# Refining a nanobody against a carboxymuconolactone decarboxylase family protein

The surface covered by this nanobody was a patch of helices and connecting loops on a carboxymuconolactone decarboxylase family protein from Rhodospirillales. It presented a mixture of nonpolar side chains, charged groups and exposed backbone.

Target sequence: MHGKLPETPELAAIRARETTIGVPLDYQRDMAEASPGSALRLQEIGRLVRENQSVPEPVAMMAALGATTAEDCGDCVQIYVNLALKAGVDKAMVKAALEHRYSDLPTDLKLGFCFGRTVSENDPMLLEKGQALEARFGRKALVDLALVVALARFYPTVKRALGHSRTCAEAKVKI

Starting nanobody: EVQLVESGGGLVQAGGSLRLSCVASGIIDSDDNMAWYRQPPGNERDWVATIVGDSKYYADSVKGRFTVSRDNAKNTLYLQMNSLEPEDTATYYCWDGDPDIWGQGTLVTVSS

Co-folded model of the target and the binder:
């Protein structure tokens, strides 16, 4: 997907990320063209949060999925669908979460998804969901997962600021 | 003060098996889970498996082929890798929840 020029560090990072998430990052390529340093920083922020989680990866990915379903961004939801599947969450469980069938989810995945959604919606049940997560995985895990939820919302915010929100909102999620 | 030392990597043919070990020295934060990550050449570091208490979690790509376990008396985390595929080629890292501490890792090369 790169042009004829040698691959720069920021383009290499974008390509590697696209391979992992299975979704094009056109807005990040636009960032790299205008401000290569900003594209690198955005990639580093993501990496630092992803690599430093105290919860199991499928729990973190379900929390990110829950957070993004509160956003009007199909591409953003698709990223965490893909990452949840890659983390070993069954397709049926991802579908159940997106269709609000929480009783079909194993306890740990339900904790993650509902935490992410309630934080993003600023739902009155937030304290209860946070306490349940903390009881299961500890206080450090709650703190680290808060960053995962924020990161999941960070990308839609950047996309909107850069004029990419229409394509995001119109994207159809595939499971 | 905690150091993580991975071992057990090597060259193996597709379909083969390896067992990786990670010995933790020093005090492990009791709140941390333990996990295996891998970094394929030229790619991002990927999560492989996690153990927290008695619960075990696996990436989809390794489910049914890899088993994580630990021996708490020895402060040792294990990764049993069966039915290895060329796509499993990577440097494997053990992690104990400290974001600033990564060992040198152990290289696994799976030839076709």
């Amino acid at each position: 997907m790169h042009g004829k020029l040698p691959e720069t560090p920021e383009l290499a990072a974008i390509r590697a990320r696209e391979t992992t998430i299975g979704v094009p990052l056109d807005y990040q390529r636009d960032m790299a063209e205008a401000s290569p340093g900003s594209a690198l920083r955005l990639q580093e922020i993501g990496r630092l949060v992803r690599e430093n989680q105290s919860v199991p990866e499928p729990v973190a990915m379900m929390a990110a999925l829950g957070a993004t379903t509160a956003e009007d961004c199909g591409d953003c939801v698709q990223i965490y669908v893909n990452l949840a599947l890659k983390a070993g969450v069954d397709k049926a469980m991802v579908k159940a979460a997106l269709e609000h069938r929480y009783s079909d989810l194993p306890t740990d995945l339900k904790l993650g998804f509902c935490f992410g959604r309630t934080v993003s919606e600023n739902d009155p049940m937030l304290l209860e969901k946070g306490q349940a997560l903390e009881a299961r995985f500890g206080r450090k895990a709650l703190v680290d997962l808060a960053l995962v939820v924020a990161l999941a919302r960070f990308y839609p915010t950047v996309k909107r600021a850069l004029g990419h929100s229409r394509t995001c909102a119109e994207a159809k999620v595939k499971i | 003060e905690v150091q993580l030392v991975e071992s057990g990597g090597g060259l193996v043919q597709a379909g083969g098996s390896l067992r990786l070990s990670c010995v933790a020295s020093g005090i492990i934060d009791s709140d941390d889970n333990m996990a295996w990550y891998r970094q394929p050449p030229g790619n991002e570091r990927d999560w492989v498996a996690t153990i927290v208490g008695d619960s075990k979690y696996y990436a989809d790509s390794v489910k049914g082929r890899f088993t994580v376990s630990r021996d708490n008396a020895k402060n040792t985390l294990y990764l049993q890798m069966n039915s290895l595929e060329p796509e499993d080629t990577a440097t494997y890292y053990c992690w104990d929840g400290d974001p600033d501490i990564w060992g040198q890792g152990t290289l696994v090369t799976v030839s076709s």

Every structure and effect described here came from computational prediction, with nothing measured. Each variant was made from, and compared with, the baseline, meaning the best design up to that point. All mutations were in the binder, and residues are numbered sequentially along each chain rather than by an antibody scheme.

## 1. D31Y

D31Y appeared to impair predicted binding severely. Binder D31, in CDR1, had no steady contact with the target, yet the tyrosine variant could not be placed reliably. The contacts did not explain the loss, and D31 was retained.

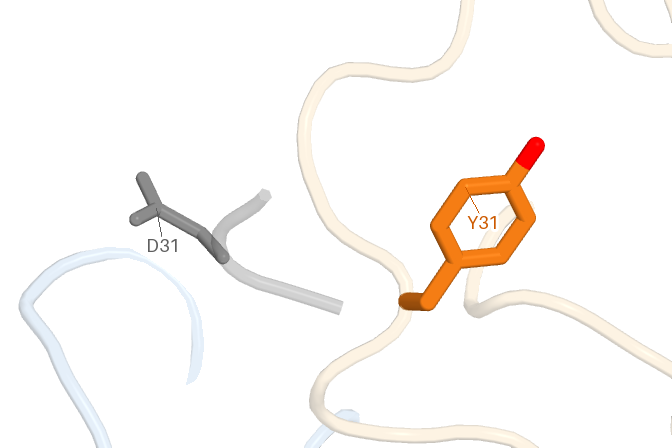
The D31Y site is shown with the old side chain gray and the new one orange; target residues, blue in the close-ups, are too distant to be drawn here. Each close-up shows one of several predicted models, with close polar atoms joined by dashes; the text follows the consensus of the predictions, so the two can differ.

## 2. Y57W

The binder received Y57W, and the outcome was a steep decline in predicted binding. In CDR2, Y57 had rested against target P56 and P58 and hydrogen bonded to target D108. With tryptophan, no dependable binding arrangement emerged. Aromatic rings pair well with proline, but the larger indole, lacking a hydroxyl, probably could not fill both roles. The baseline stood.

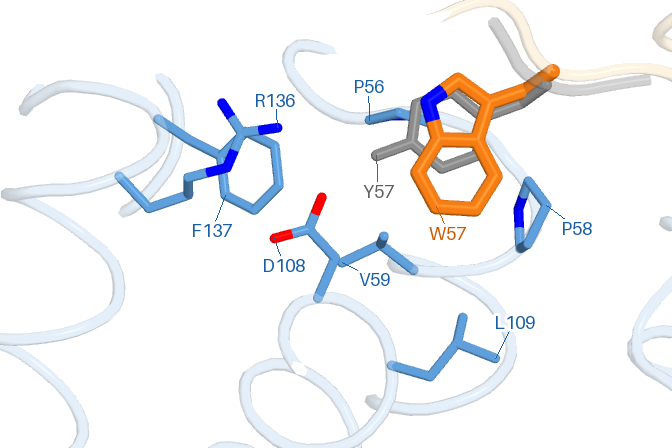
Y57W is shown among target P56, P58, D108, R136 and F137.

## 3. P99N

P99N was flagged as a predicted affinity gain. In CDR3, P99 had leaned on target N52, whereas the asparagine made no steady contact. Next door, binder D100 gained a salt bridge to target K140, although it also approached the like charge of target D144. Binder K63 lost its salt bridge to target D90.

The benefit may have been indirect, with removal of the rigid proline letting the loop reposition D100. This variant became the baseline.

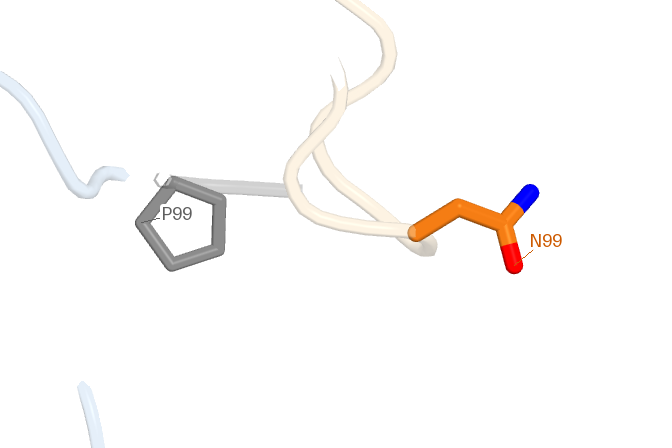
P99N is shown with no target residue near enough to draw.

## 4. Y57E

Y57E appeared to weaken modelled binding greatly and was discarded. The tyrosine's contacts with target P56, P58 and D108 gave way to an uncertain placement of the binder. Glutamate offered no ring to cover the prolines and would probably have repelled the aspartate.

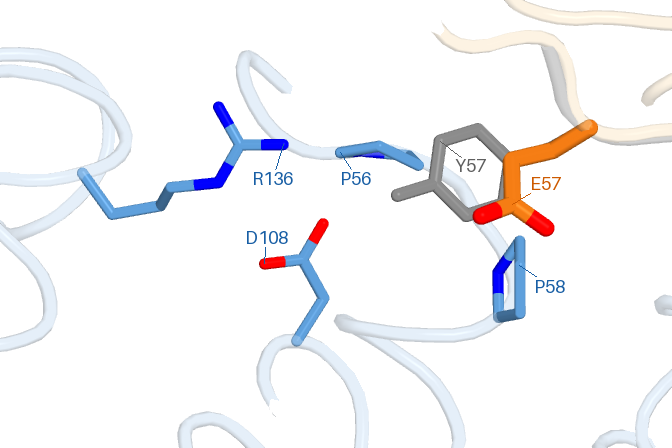
Y57E is shown beside target P56, P58, D108 and R136.

## 5. T50E

With T50E, the outcome was a large drop in computed binding. T50, in CDR2, had sat against target P56, and the variant yielded no trustworthy complex. A longer, charged side chain may have fitted poorly against the nonpolar proline, particularly with target E57 nearby. Threonine stayed.

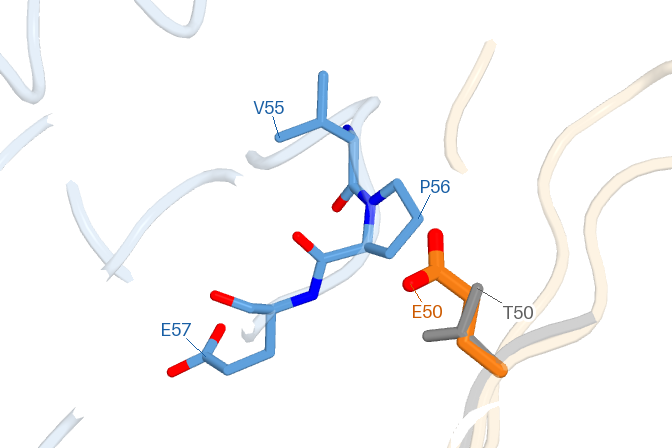
T50E is shown with target V55, P56 and E57.

## 6. N33I, V52I and Y57M

Together, N33I, V52I and Y57M registered a large predicted affinity loss. Binder N33 had lain against target S54 and hydrogen bonded to its backbone, binder V52 had grazed target P56, and binder Y57 had engaged both prolines and D108 on the target.

The variant had no reliable position and was dropped. Its nonpolar side chains could not have reproduced those hydrogen bonds, though no single mutation could be blamed.

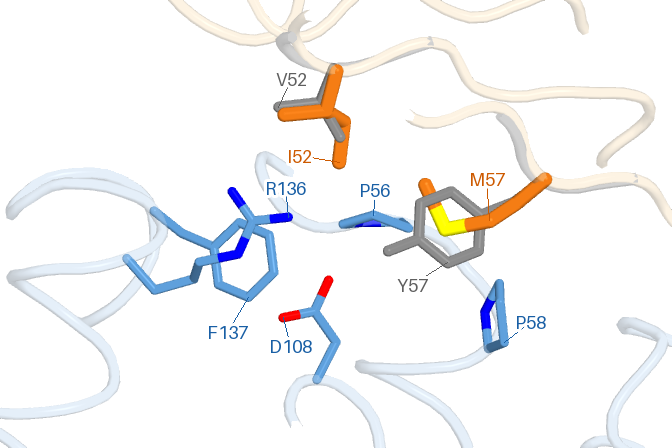
Y57M and V52I are shown with target P56, P58, D108, R136 and F137.

## 7. V52F

V52F appeared to improve predicted binding greatly. Where the CDR2 valine had only brushed target P56, phenylalanine packed against both P56 and F137 of the target. The larger ring presumably spanned a gap and buried nonpolar surface beyond valine's reach. V52F joined P99N in the baseline.

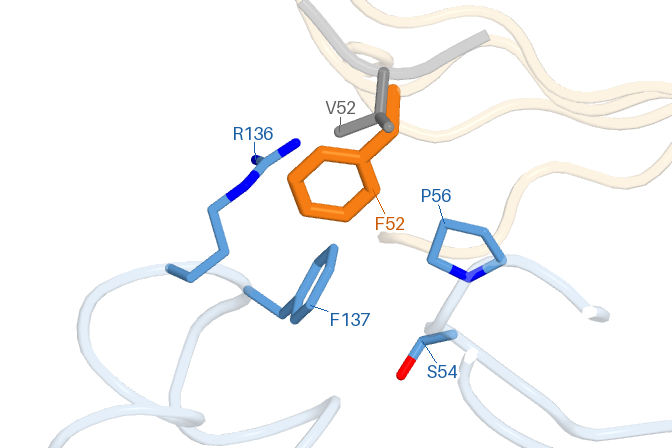
V52F is shown with target S54, P56, R136 and F137.

## 8. N33M, A59D and G97Y

N33M, A59D and G97Y were introduced together, and predicted binding declined sharply. Binder N33 had hydrogen bonded to the backbone of target S54, and the backbone of binder G97 to target K140. Binder A59 had lightly touched target K86, A87 and G88.

The nanobody now sat differently. Its M33 met target L111, its D59 had no steady partner, and its Y97 lay against target K110, L111, K129 and A132, with a backbone hydrogen bond to K129. These contacts apparently did not compensate for the original arrangement, and none of the mutations was kept.

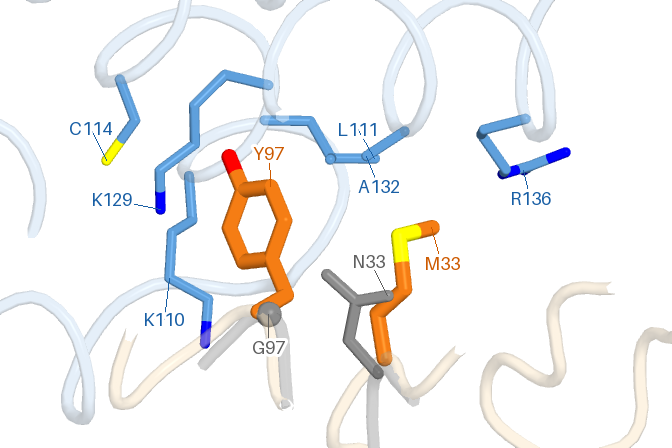
G97Y and N33M are shown with target K110, L111, K129 and A132.

## 9. Y57I

Y57I was flagged for a large loss of predicted affinity. In this baseline, binder Y57 covered target P56 and P58 and hydrogen bonded to target D108 and R136. Isoleucine left the complex poorly defined, suggesting that hydrophobicity alone could not replace a flat ring tipped with a hydroxyl. Tyrosine remained.

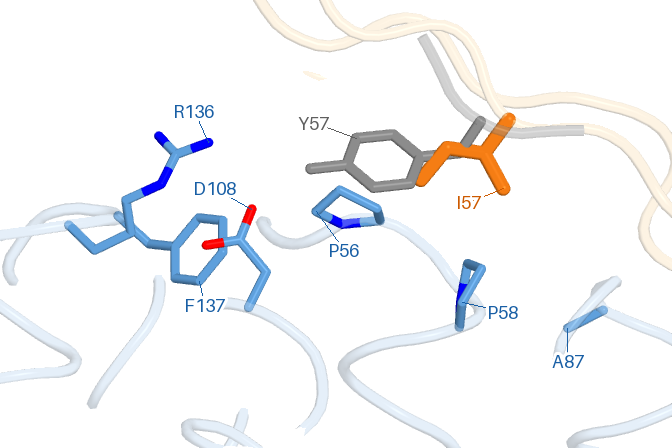
Y57I is shown among target P56, P58, D108 and R136.

## 10. G53R

G53R appeared to impair computed binding severely. The CDR2 glycine had made no steady contact, while arginine brought a positive charge close to target R136. Hydrogen bonds from binder S55 to target R136 and from binder G97 to target K140 disappeared. Repulsion plausibly disturbed this side of the interface, and the mutation was set aside.

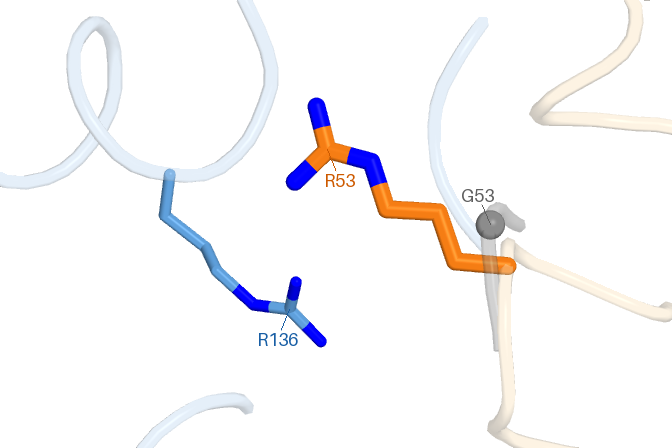
G53R is shown next to target R136.

## 11. F52S, D98Y and D100Y

The combination of F52S, D98Y and D100Y produced a steep decline in modelled binding. Binder F52 had covered target P56 and F137, while binder D98 had skimmed target K140 and binder D100 had formed a salt bridge with it.

None of the replacements held a steady contact, and hydrogen bonds from binder N33, S55 and G97 were also lost. Removing the phenyl ring was a likely contributor, but its effect was not isolated. The baseline was unchanged.

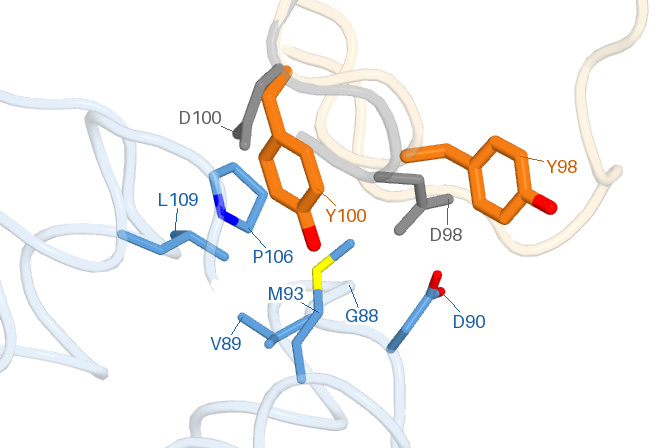
D100Y and D98Y are shown with target G88, V89, D90, M93, P106 and L109.

## 12. N33F

N33F registered a large predicted affinity loss and was not kept. The CDR1 asparagine had hydrogen bonded to the backbone of target S54; with phenylalanine, the binder found no convincing position. Exposed backbone favors a polar partner, and the bulky ring probably crowded the loop while leaving it unsatisfied.

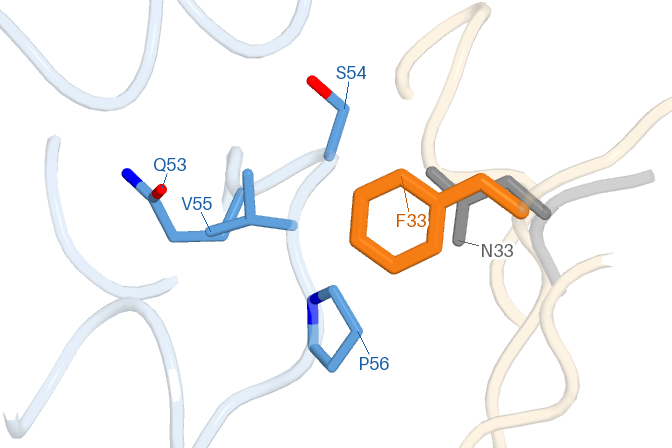
N33F is shown beside target Q53, S54, V55 and P56.

## 13. D32N, D98T and D100S

D32N, D98T and D100S together appeared to improve predicted binding. Binder position 32 still had no steady contact, and position 98 still only grazed target K140. Binder S100 exchanged the aspartate's salt bridge for hydrogen bonds to target N52 and K140, and no longer placed a negative charge near target D144. Elsewhere, binder F52 lost its packing against target P56.

Relieving repulsion while preserving polar contacts may explain the gain, but the credit belonged to the set. All three mutations entered the baseline.

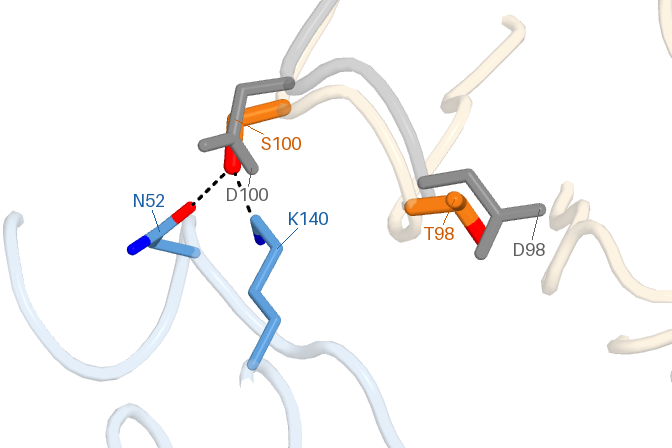
D100S and D98T are shown with target N52 and K140.

## 14. T50E, F52D and A59Q

The binder received T50E, F52D and A59Q, and computed binding fell greatly. Its T50 had contacted target P56, its F52 had rested on target R136 and F137, and its A59 had brushed target K86 and A87. The variant could not be positioned with confidence and was dropped. Carboxylates probably suited these packing sites poorly, consistent with the result for T50E alone.

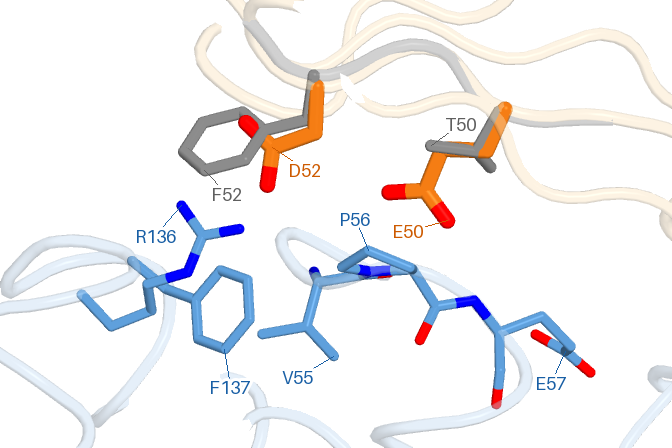
T50E and F52D are shown with target V55, P56, E57, R136 and F137.

## 15. K56T

K56T was flagged as making little difference to predicted affinity. Neither lysine nor threonine at this CDR2 position held a steady target contact, which probably explained the tolerance. The baseline kept K56.

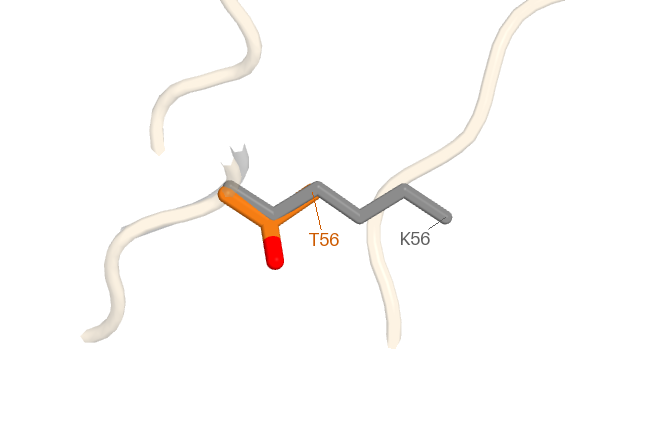
K56T is shown with no target residue within drawing distance.

## 16. F52Y

F52Y appeared to impair modelled binding. Tyrosine preserved the phenylalanine's packing against target R136 and F137 and added a hydrogen bond to the R136 backbone, so the contacts alone did not explain the decline. Stripping water from the hydroxyl may have cost more than the new bond returned. F52 was retained.

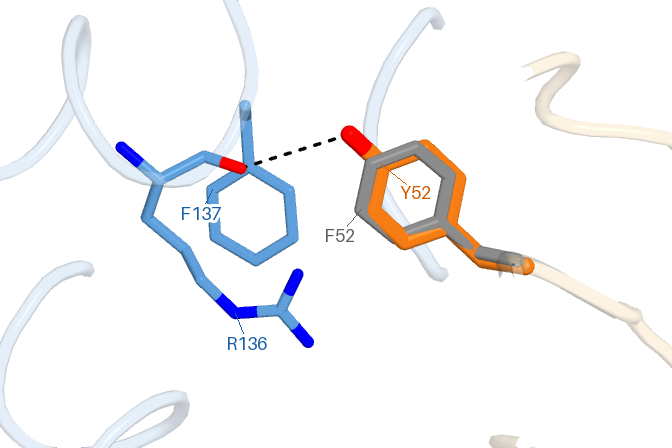
F52Y is shown against target R136 and F137.

## 17. F52Q, Y57K and G97T

With F52Q, Y57K and G97T, the outcome was a large decline in predicted binding. Binder F52 had covered target R136 and F137, binder Y57 had engaged target P56, P58 and D108, and the backbone of binder G97 had hydrogen bonded to target S54 and K140.

No credible complex emerged. Losing both rings and restricting a flexible glycine position could each have contributed, and the baseline stood.

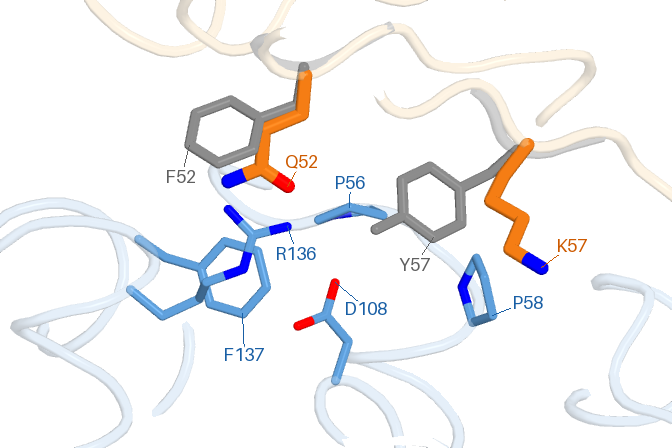
Y57K and F52Q are shown with target P56, P58, D108, R136 and F137.

## The resulting design

Variant 13 was the best overall, carrying D32N, V52F, D98T, P99N and D100S. It was predicted to bind far better than the starting nanobody, with a confidently modelled interface.

Final sequence: EVQLVESGGGLVQAGGSLRLSCVASGIIDSDNNMAWYRQPPGNERDWVATIFGDSKYYADSVKGRFTVSRDNAKNTLYLQMNSLEPEDTATYYCWDGTNSIWGQGTLVTVSS

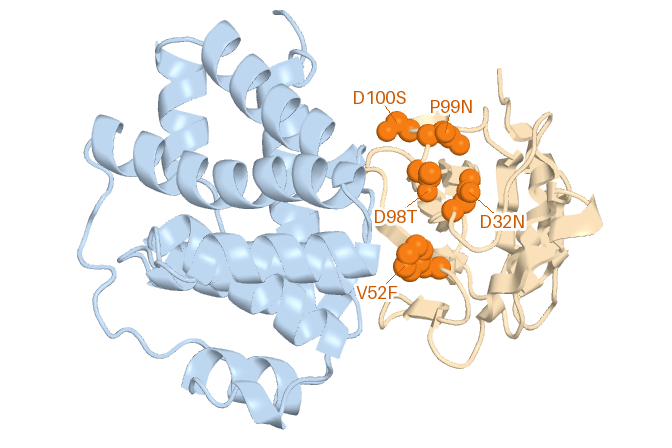
The final complex is shown with the target pale blue, the binder pale orange and the side chains that differ from the start as orange spheres.

## What this target wants from a binder

The predictions favored two aromatic residues in CDR2. Tyrosine at binder position 57 covered target P56 and P58 while reaching target D108, and every replacement tried fared far worse. Phenylalanine at position 52 lay against target R136 and F137 and outperformed both valine and tyrosine.

Around these rings, the models favored compact residues. Binder N33 hydrogen bonded to the backbone of target S54 and V55, and binder T50 fitted against target P56. In CDR3, asparagine was preferred to proline at position 99, while G97 and S100 both hydrogen bonded to target K140, although those two positions were only varied in combinations.

Untested positions completed the modelled interface. Binder W47 packed against target E57, P58 and A87, and binder W95 and W102 lined the target stretch from E51 to Q53. Binder E44 formed salt bridges with target R17 and R50, while binder D60 and K63 bonded to the target backbone at K86 and G88.

The predictions argued against a bulky nonpolar residue at binder position 33, glutamate at 50 or 57, arginine at 53 beside target R136 and, for unclear reasons, tyrosine at 31. Overall, they favored well-fitted rings on the target's nonpolar patches, bordered by small, neutral hydrogen-bonding groups.